# Fitting a minibinder to a blue copper domain

An exposed β-strand is a demanding surface to bind. Its polar backbone needs hydrogen-bond partners once water is displaced, while neighbouring side chains may call for quite different chemistry. The site here, on a blue (type 1) copper domain-containing protein from Acidobacteriota, mixed strands with loops, and aromatic and aliphatic groups with polar ones.

Target sequence: MPFQWLIKISKSTPATFNPNPLNAVVGDEIVWSNNDGQPHWPGLVQGGTINKTFFMPNQIAPNSTSTTFIPNAAGPLAYQCSLHPNETGTIQVAATGSATPPASAPPAGASKSTSPKKSAAPKKSQK

Starting binder, a helical design of 92 residues: DALRLRALLFGGESLSKSVAELRALLDEADPDDEDSFESFVRAAGSFAAAIDLAPDDDDGPAPNSYADFRRLARRNWRRFRRRLRRFLRRLQ

Computed backbone of the complex, before any changes:
């Protein structure tokens, strides 16, 4: 049974995403719930641009929920509200069958490639 | 309230099944029996964000991984079970 996640959008200025980051697994079901009085529209950030419809086809009205997003590939998903650029979050998606240990999720433990964050075990700029 | 309702409306018809299934798994769950506890924790996901697992009156960060949710549910089992049963009653 896939695990079902709810990411709450707070009623604050700026709004926040909770939980953030979210550690999910391929096949999990993710819904955003907007508890704010403004609309919000999480979109995938890729190369400095926002794909507004990657997670959901429309913005989330106040006091409403998104459609369900189901990740089908492992990897980080950085996102940003396309209506409020300072509202950001991350979904880290692990492959199926793994525990997503929060402590070992970073790129290659001893590697501080958190900057490059390529998570390539064949690290270089380790530290 | 609206947040709880949204967590349960992932699919209207499946909501009724999910509540009944979760109730049965909760009744059978034993944190010292890994199989029954695992079955319950996997089923509880859609209700986890609607149920405050943080101690007391804190709206702090929700569990952000399956392992964290499972750990908090085990650590706070009696409180978690009581809150979840109360929550499920409100939905029926």
């Amino acid at each position: 049974m896939p695990f079902q996640w709810l990411i709450k959008i707070s009623k604050s200025t700026p709004a926040t995403f909770n939980p953030n980051p979210l550690n999910a697994v391929v096949g999990d079901e993710i819904v955003w719930s907007n508890n704010d009085g403004q609309p919000h529209w999480p979109g995938l950030v890729q190369g400095g641009t926002i794909n507004k419809t990657f997670f959901m086809p429309n913005q989330i009205a106040p006091n409403s929920t998104s459609t369900t997003f189901i990740p089908n590939a492992a990897g980080p998903l950085a996102y940003q509200c396309s209506l409020h650029p300072n509202e950001t979050g991350t979904i880290q998606v692990a492959a199926t069958g793994s525990a997503t240990p929060p402590a070992s999720a970073p790129p290659a433990g001893a590697s501080k490639s958190t900057s490059p964050k390529k998570s390539a075990a064949p690290k270089k700029s380790q530290k | 309230d609206a947040l709880r309702l949204r967590a349960l409306l992932f699919g209207g018809e499946s909501l009724s099944k999910s509540v009944a299934e979760l109730r049965a798994l909760l009744d059978e769950a034993d944190p010292d029996d890994e199989d029954s506890f695992e079955s319950f924790v996997r089923a509880a996901g859609s209700f986890a964000a609607a149920i405050d697992l943080a101690p007391d009156d804190d709206d702090g960060p929700a569990p952000n991984s399956y392992a964290d949710f499972r750990r908090l549910a085990r650590r706070n089992w009696r409180r978690f079970r009581r809150r979840l049963r109360r929550f499920l009653r409100r939905l029926q």

All structures and binding outcomes here were predicted by computer, not measured.

At the start, binder helix 3 hydrogen-bonded to target Q4 through S46 and rested against target L6 through A49. In the following loop, binder A62 and N64 lay against target P19, with hydrogen bonds from A62 to target N18 and from N64 to the target's P21 backbone and N23. Y66 and F69 of binder helix 4 met target F3.

Every mutation below was in the binder. Each variant was compared with its parent, the best design up to that point.

## V41W/N64F

V41W/N64F sharply reduced predicted binding, and the binder could not be placed reliably. V41 had only grazed target F3, whereas N64 had anchored the loop at target P19, P21 and N23. Either large ring could have crowded the interface.

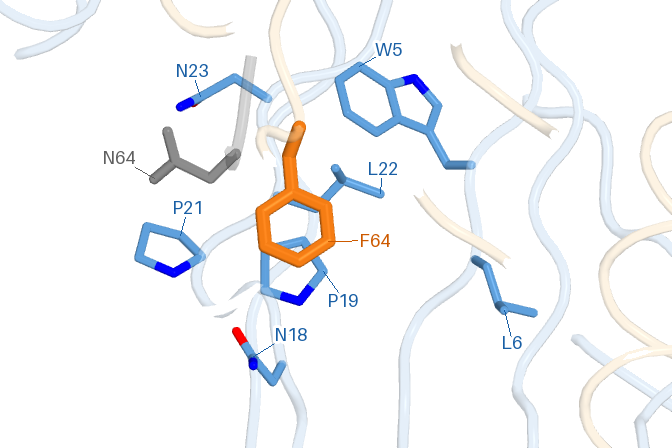
N64F overlaid on the parent's pose near target P19, P21 and N23, with the old side chain gray, the new one orange and target residues blue. Throughout, dashed lines are the polar contacts of just the one model drawn; a bond that most other predictions lack is treated as absent in the text.

## A62V/S65R

A62V/S65R was predicted to be severely damaging, leaving no dependable pose. A62 had sat at target N18 and P19, and S65 had brushed target W5 and N23. A branched valine or a long arginine may not fit where this loop approaches the target.

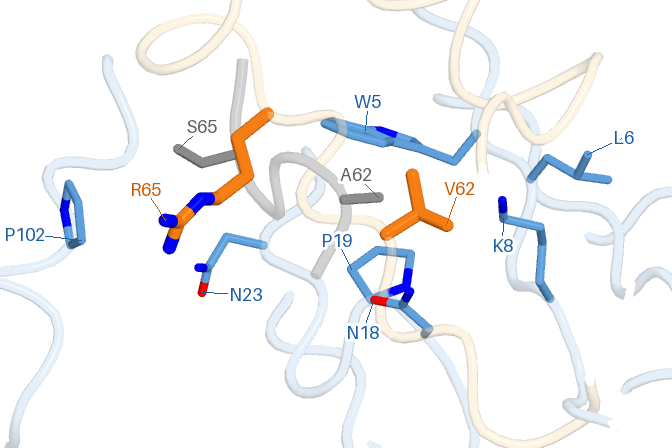
A62V/S65R overlaid on the parent's pose near target W5, N18, P19 and N23.

## E21F/Y66N

With E21F/Y66N, predicted binding fell steeply and the docking became uncertain. E21 had been marginal, just reaching target M1. Losing Y66's ring against target F3 was the likelier cause, since a small amide offers little nonpolar surface.

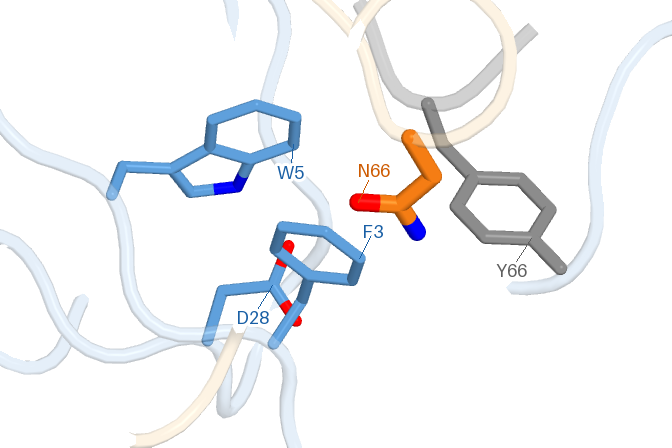
Y66N with target F3, W5 and D28.

## L3E/R6E

L3E/R6E left predicted binding essentially unchanged, although the binder shifted. Neither helix 1 position held a steady target contact before or after, which probably explains why the added negative charge mattered little.

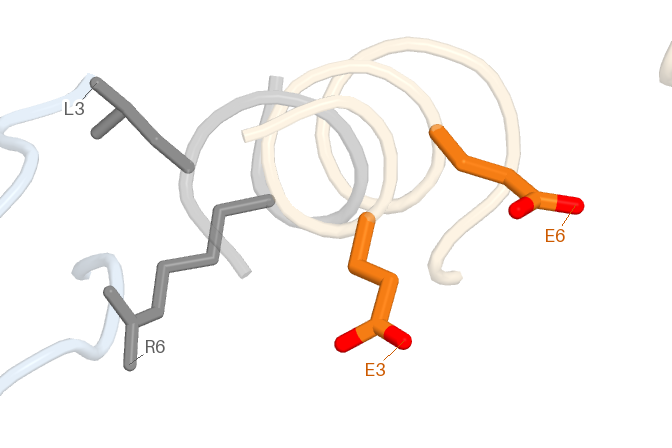
L3E/R6E with the parent overlaid on the new pose and no target residue close enough to draw.

## S65R/D68G

Predicted binding was greatly reduced by S65R/D68G, and no clear pose emerged. D68 had made no lasting target contact, though glycine could weaken helix 4. Arginine again replaced the small serine beside target W5 and N23, making it a shared suspect that was never tested alone.

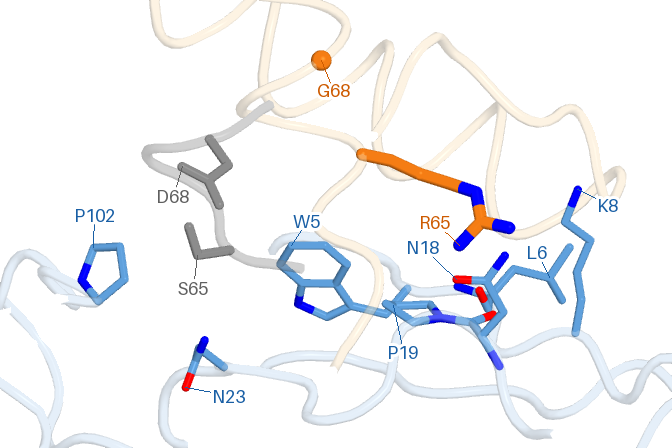
S65R/D68G overlaid on the parent's pose near target W5 and N23.

## R6Q/Y66M

R6Q/Y66M was predicted to be damaging, with an unresolved binding mode. Position 6 had already accepted glutamate, so suspicion fell on Y66M. Methionine is hydrophobic, but may be a poor substitute for a flat ring against target F3.

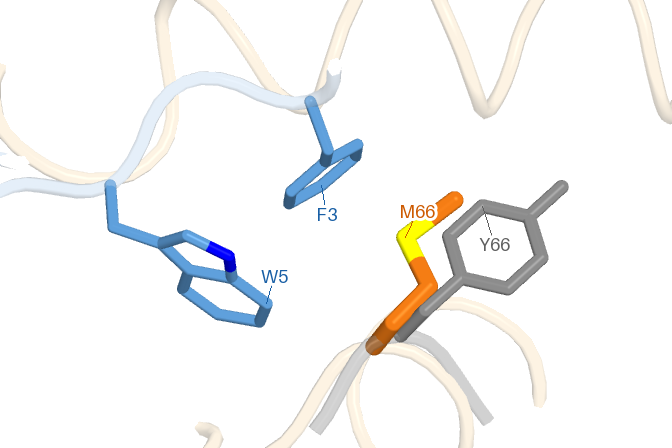
Y66M overlaid on the parent's pose near target F3 and W5.

## E21G/A49L

The model tolerated E21G/A49L, with little change in predicted binding. Position 21 lost its faint contact with target M1. As the binder moved, L49 settled against target W5, where alanine had met L6, apparently trading one nonpolar contact for another.

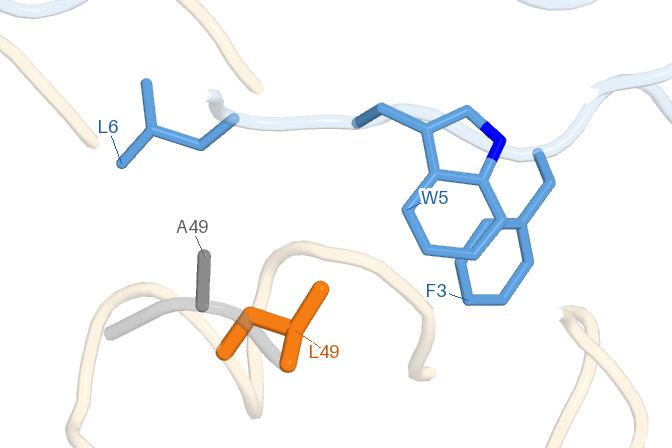
A49L with target F3, W5 and L6.

## A43S/A62G

A43S/A62G made no real difference to predicted binding. Position 43 still skimmed target M1. In the adjusted pose, G62 kept only a light touch on target N18, without alanine's hydrogen bond or its contact with target P19, so those interactions seemed dispensable.

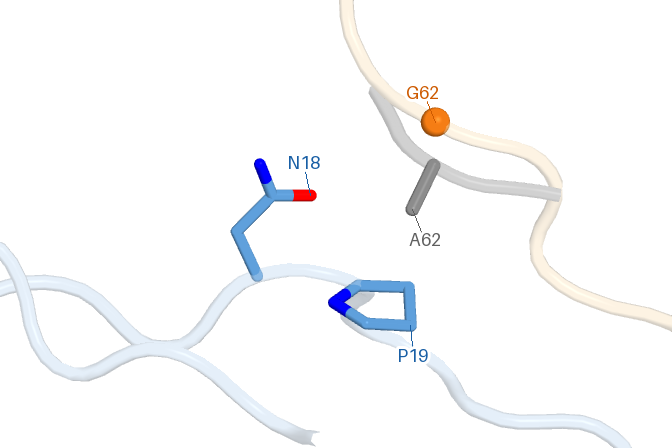
A62G with target N18 and P19.

## L3V/F10L

L3V/F10L was predicted to be tolerated. Position 3 stayed off the interface, while the repositioned binder brought L10 against target Q4, where F10 had made no steady contact. A new contact did not by itself mean a better design.

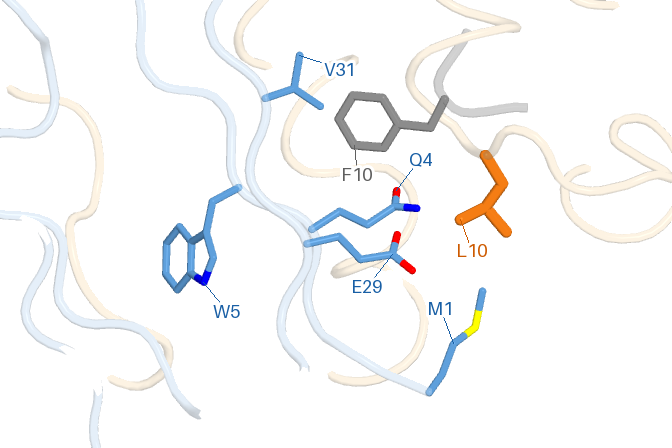
F10L with target Q4, W5 and V31.

## E21Q/R42A

Predicted binding was about the same with E21Q/R42A. Both positions still grazed target M1, though A42 no longer reached target F3. The pose moved: binder G45 formed a backbone hydrogen bond with target Q4, while binder A48 and A49 met target F3 and Q4, respectively. Binder N64 lost its bond to target P21, perhaps offsetting these gains.

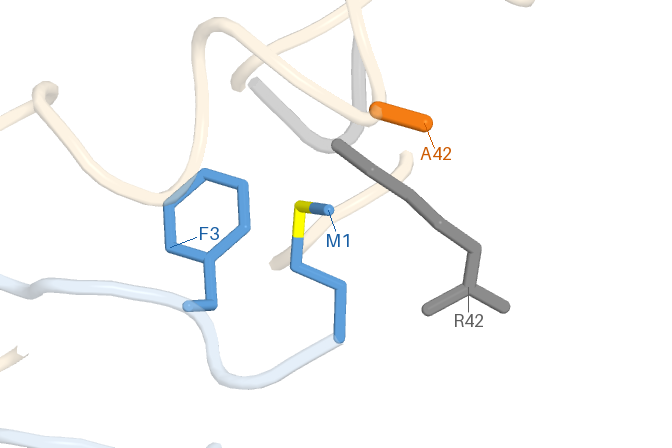
R42A with target M1 and F3.

## S46D/F69Q

S46D/F69Q reduced predicted binding and left the placement in doubt. It replaced both the hydroxyl-bearing partner of target Q4 and a ring lying against target F3. Burying a carboxylate or losing aromatic contact could each account for the result.

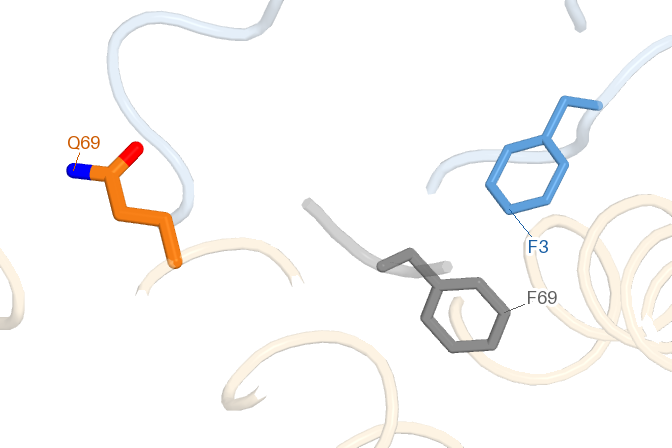
F69Q overlaid on the parent's pose near target F3.

## P55W/P61W

P55W/P61W greatly improved predicted binding and became the new parent. Surprisingly, W55 made no steady target contact, like the proline before it, and position 61 merely swapped a slight touch on target N18 for one on K8.

The gains appeared elsewhere as the binder moved. Its G45 backbone hydrogen-bonded to that of target Q4, and its D52 lay against target L6 and formed a salt bridge with target K8. Binder N64 gave up its bond to target P21. Replacing the conformationally restricted prolines may have let the end of helix 3 and the loop resettle, but neither mutation could be credited separately.

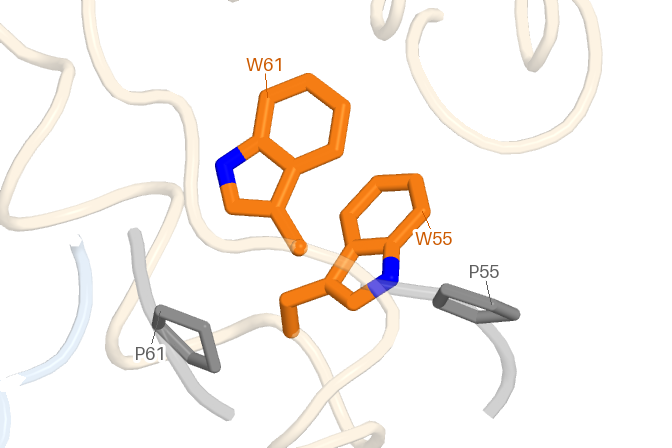
P55W/P61W with the parent overlaid on the new pose and no target residue close enough to draw.

## L8Y/D52I

L8Y/D52I was tolerated, leaving predicted binding near the new parent's level. Y8 lost leucine's faint contact with target Q4. I52 still met target L6 but could not form a salt bridge. In the shifted pose, binder D56 took over the pairing with target K8, and binder W61 hydrogen-bonded to the same lysine through a backbone contact, plausibly compensating.

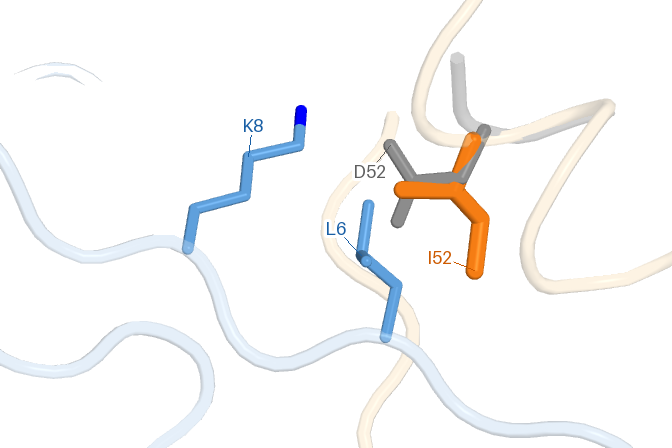
D52I with target L6 and K8.

## S46E/D52E

For S46E/D52E, the prediction was heavily reduced binding without a trustworthy pose. In this parent, S46 hydrogen-bonded to the backbone of target P2. Glutamate's side chain cannot normally donate such a bond, and is much longer. E52 kept the charge suited to target K8 but may have fitted poorly. Both variants with an acid at 46 had now fared badly, each alongside another mutation.

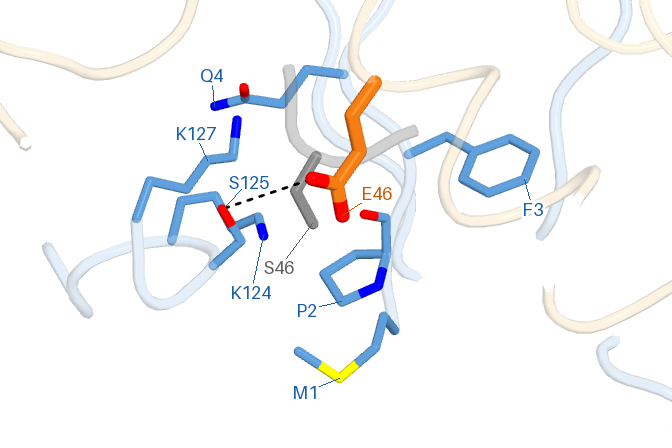
S46E with target M1, P2, F3 and Q4.

## G11Y/V41N

G11Y/V41N was predicted to be strongly damaging. Y11 lost glycine's slight contact with target Q4, N41 still brushed target F3, and the displaced binder no longer held D52 against target L6. Tyrosine's bulk or asparagine's polarity may have disturbed the binder's shape, but the contacts did not settle the cause.

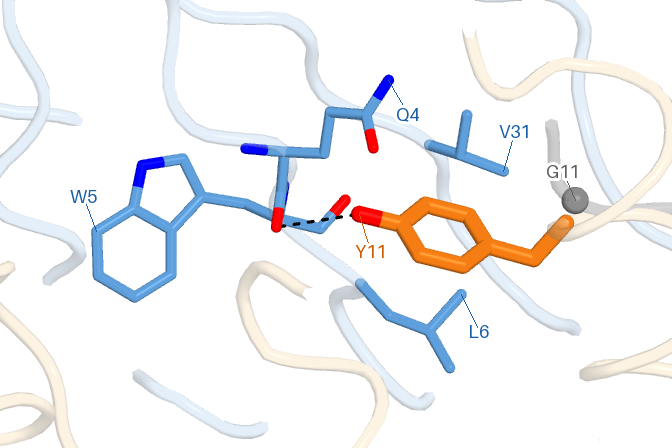
G11Y with the parent overlaid on the new pose, near target Q4, W5, L6 and V31.

## L15A/N64S

L15A/N64S was predicted to be advantageous and was carried forward as the parent. Position 15 had no steady target contact in either form. S64 preserved asparagine's contact with target P19 and its backbone hydrogen bonding to target N23, suggesting that a small side chain sufficed. The binder also shifted, adding a salt bridge from its D56 to target K8. That may explain the gain, though either mutation could have prompted it.

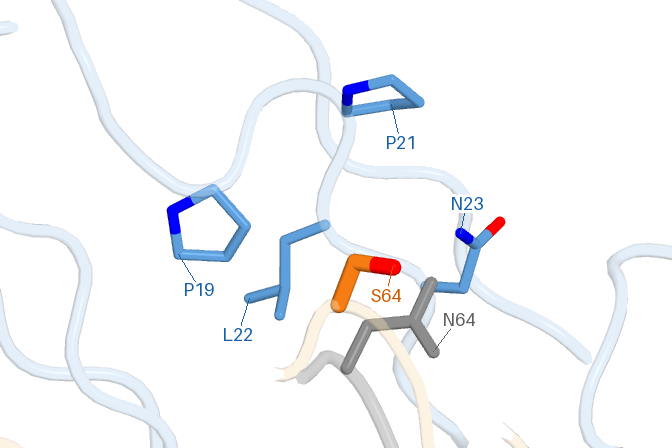
N64S with target P19, P21, L22 and N23.

## D56Q/W61E

D56Q/W61E brought a large reduction in predicted binding. Neutral Q56 lost aspartate's salt bridge to target K8 and its hydrogen bond to target N35, while position 61 drifted from grazing target K8 to grazing N18.

Binder K17 and A62 gained contacts with target M1 and P19, respectively, but binder R4 left target S64 and binder A48 left target F3. The lost charge pair was a plausible cause, as was removal of the tryptophan.

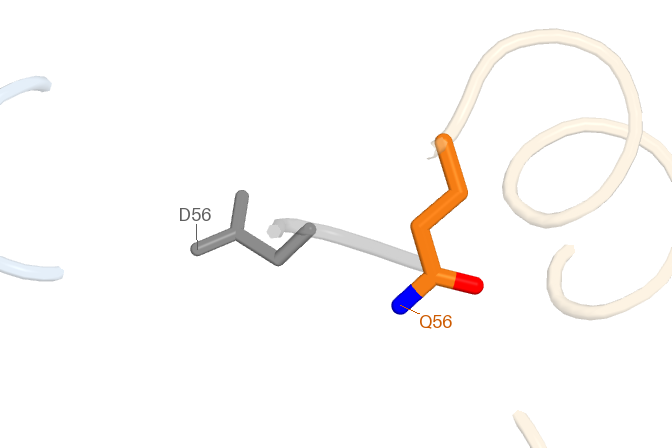
D56Q with the parent overlaid on the new pose and no target residue close enough to draw.

## E28M/P63S

Predicted binding was reduced with E28M/P63S. Position 28 stayed clear of the target, and S63 skimmed target W5, P19 and L22 as proline had. With the binder's movement, its D52 exchanged the salt bridge to target K8 for a backbone hydrogen bond. A looser loop may have been responsible, so proline removal offered no general recipe.

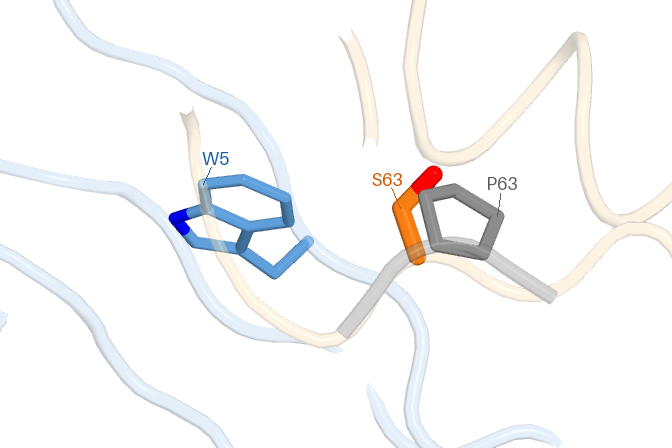
P63S with the parent overlaid on the new pose, near target W5.

## What the target wants from a binder

The best design carried P55W/P61W and L15A/N64S. Its predicted binding was greatly improved over the start, with a confidently modelled interface.

Final sequence: DALRLRALLFGGESASKSVAELRALLDEADPDDEDSFESFVRAAGSFAAAIDLAWDDDDGWAPSSYADFRRLARRNWRRFRRRLRRFLRRLQ

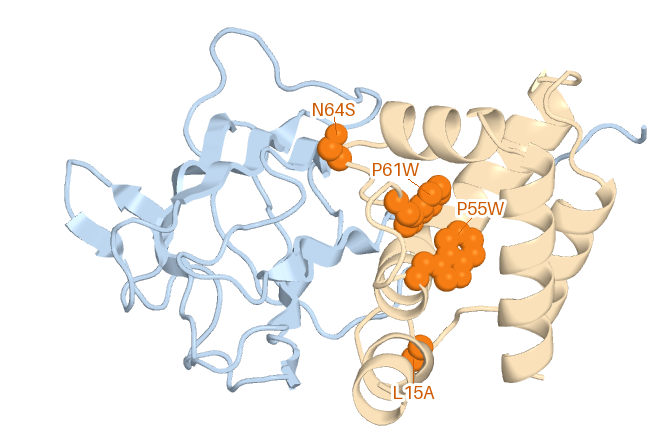
The final complex, with the target pale blue, the binder pale orange and side chains differing from the start as orange spheres.

The predictions favored a helix lying close along the target's N-terminal strand. Binder G45 and A49 made backbone hydrogen bonds to target Q4, A49 and L53 covered target L6, and A48 joined Y66 and F69 around target F3. Aromatic rings at 66 and 69 and a serine at 46 appeared worth keeping.

Target K8 favored a nearby carboxylate, supplied by binder D52 and D56, with D56 also bonding to target N35. Target P19 and N23 suited a compact loop, with binder S64 supplying backbone hydrogen bonds and S65 resting on N23. Binder R4, L8, E13 and S14 extended the interface to target S33, V31, I70 and E29, respectively, among others. The tryptophans at 55 and 61 probably helped indirectly.

The predictions argued against bulk at binder positions 62, 64 and 65, acids at 46, and loss of the rings at 66 and 69, the aspartate at 56 or the proline at 63. Because mutations came in pairs, each of these preferences remained an inference.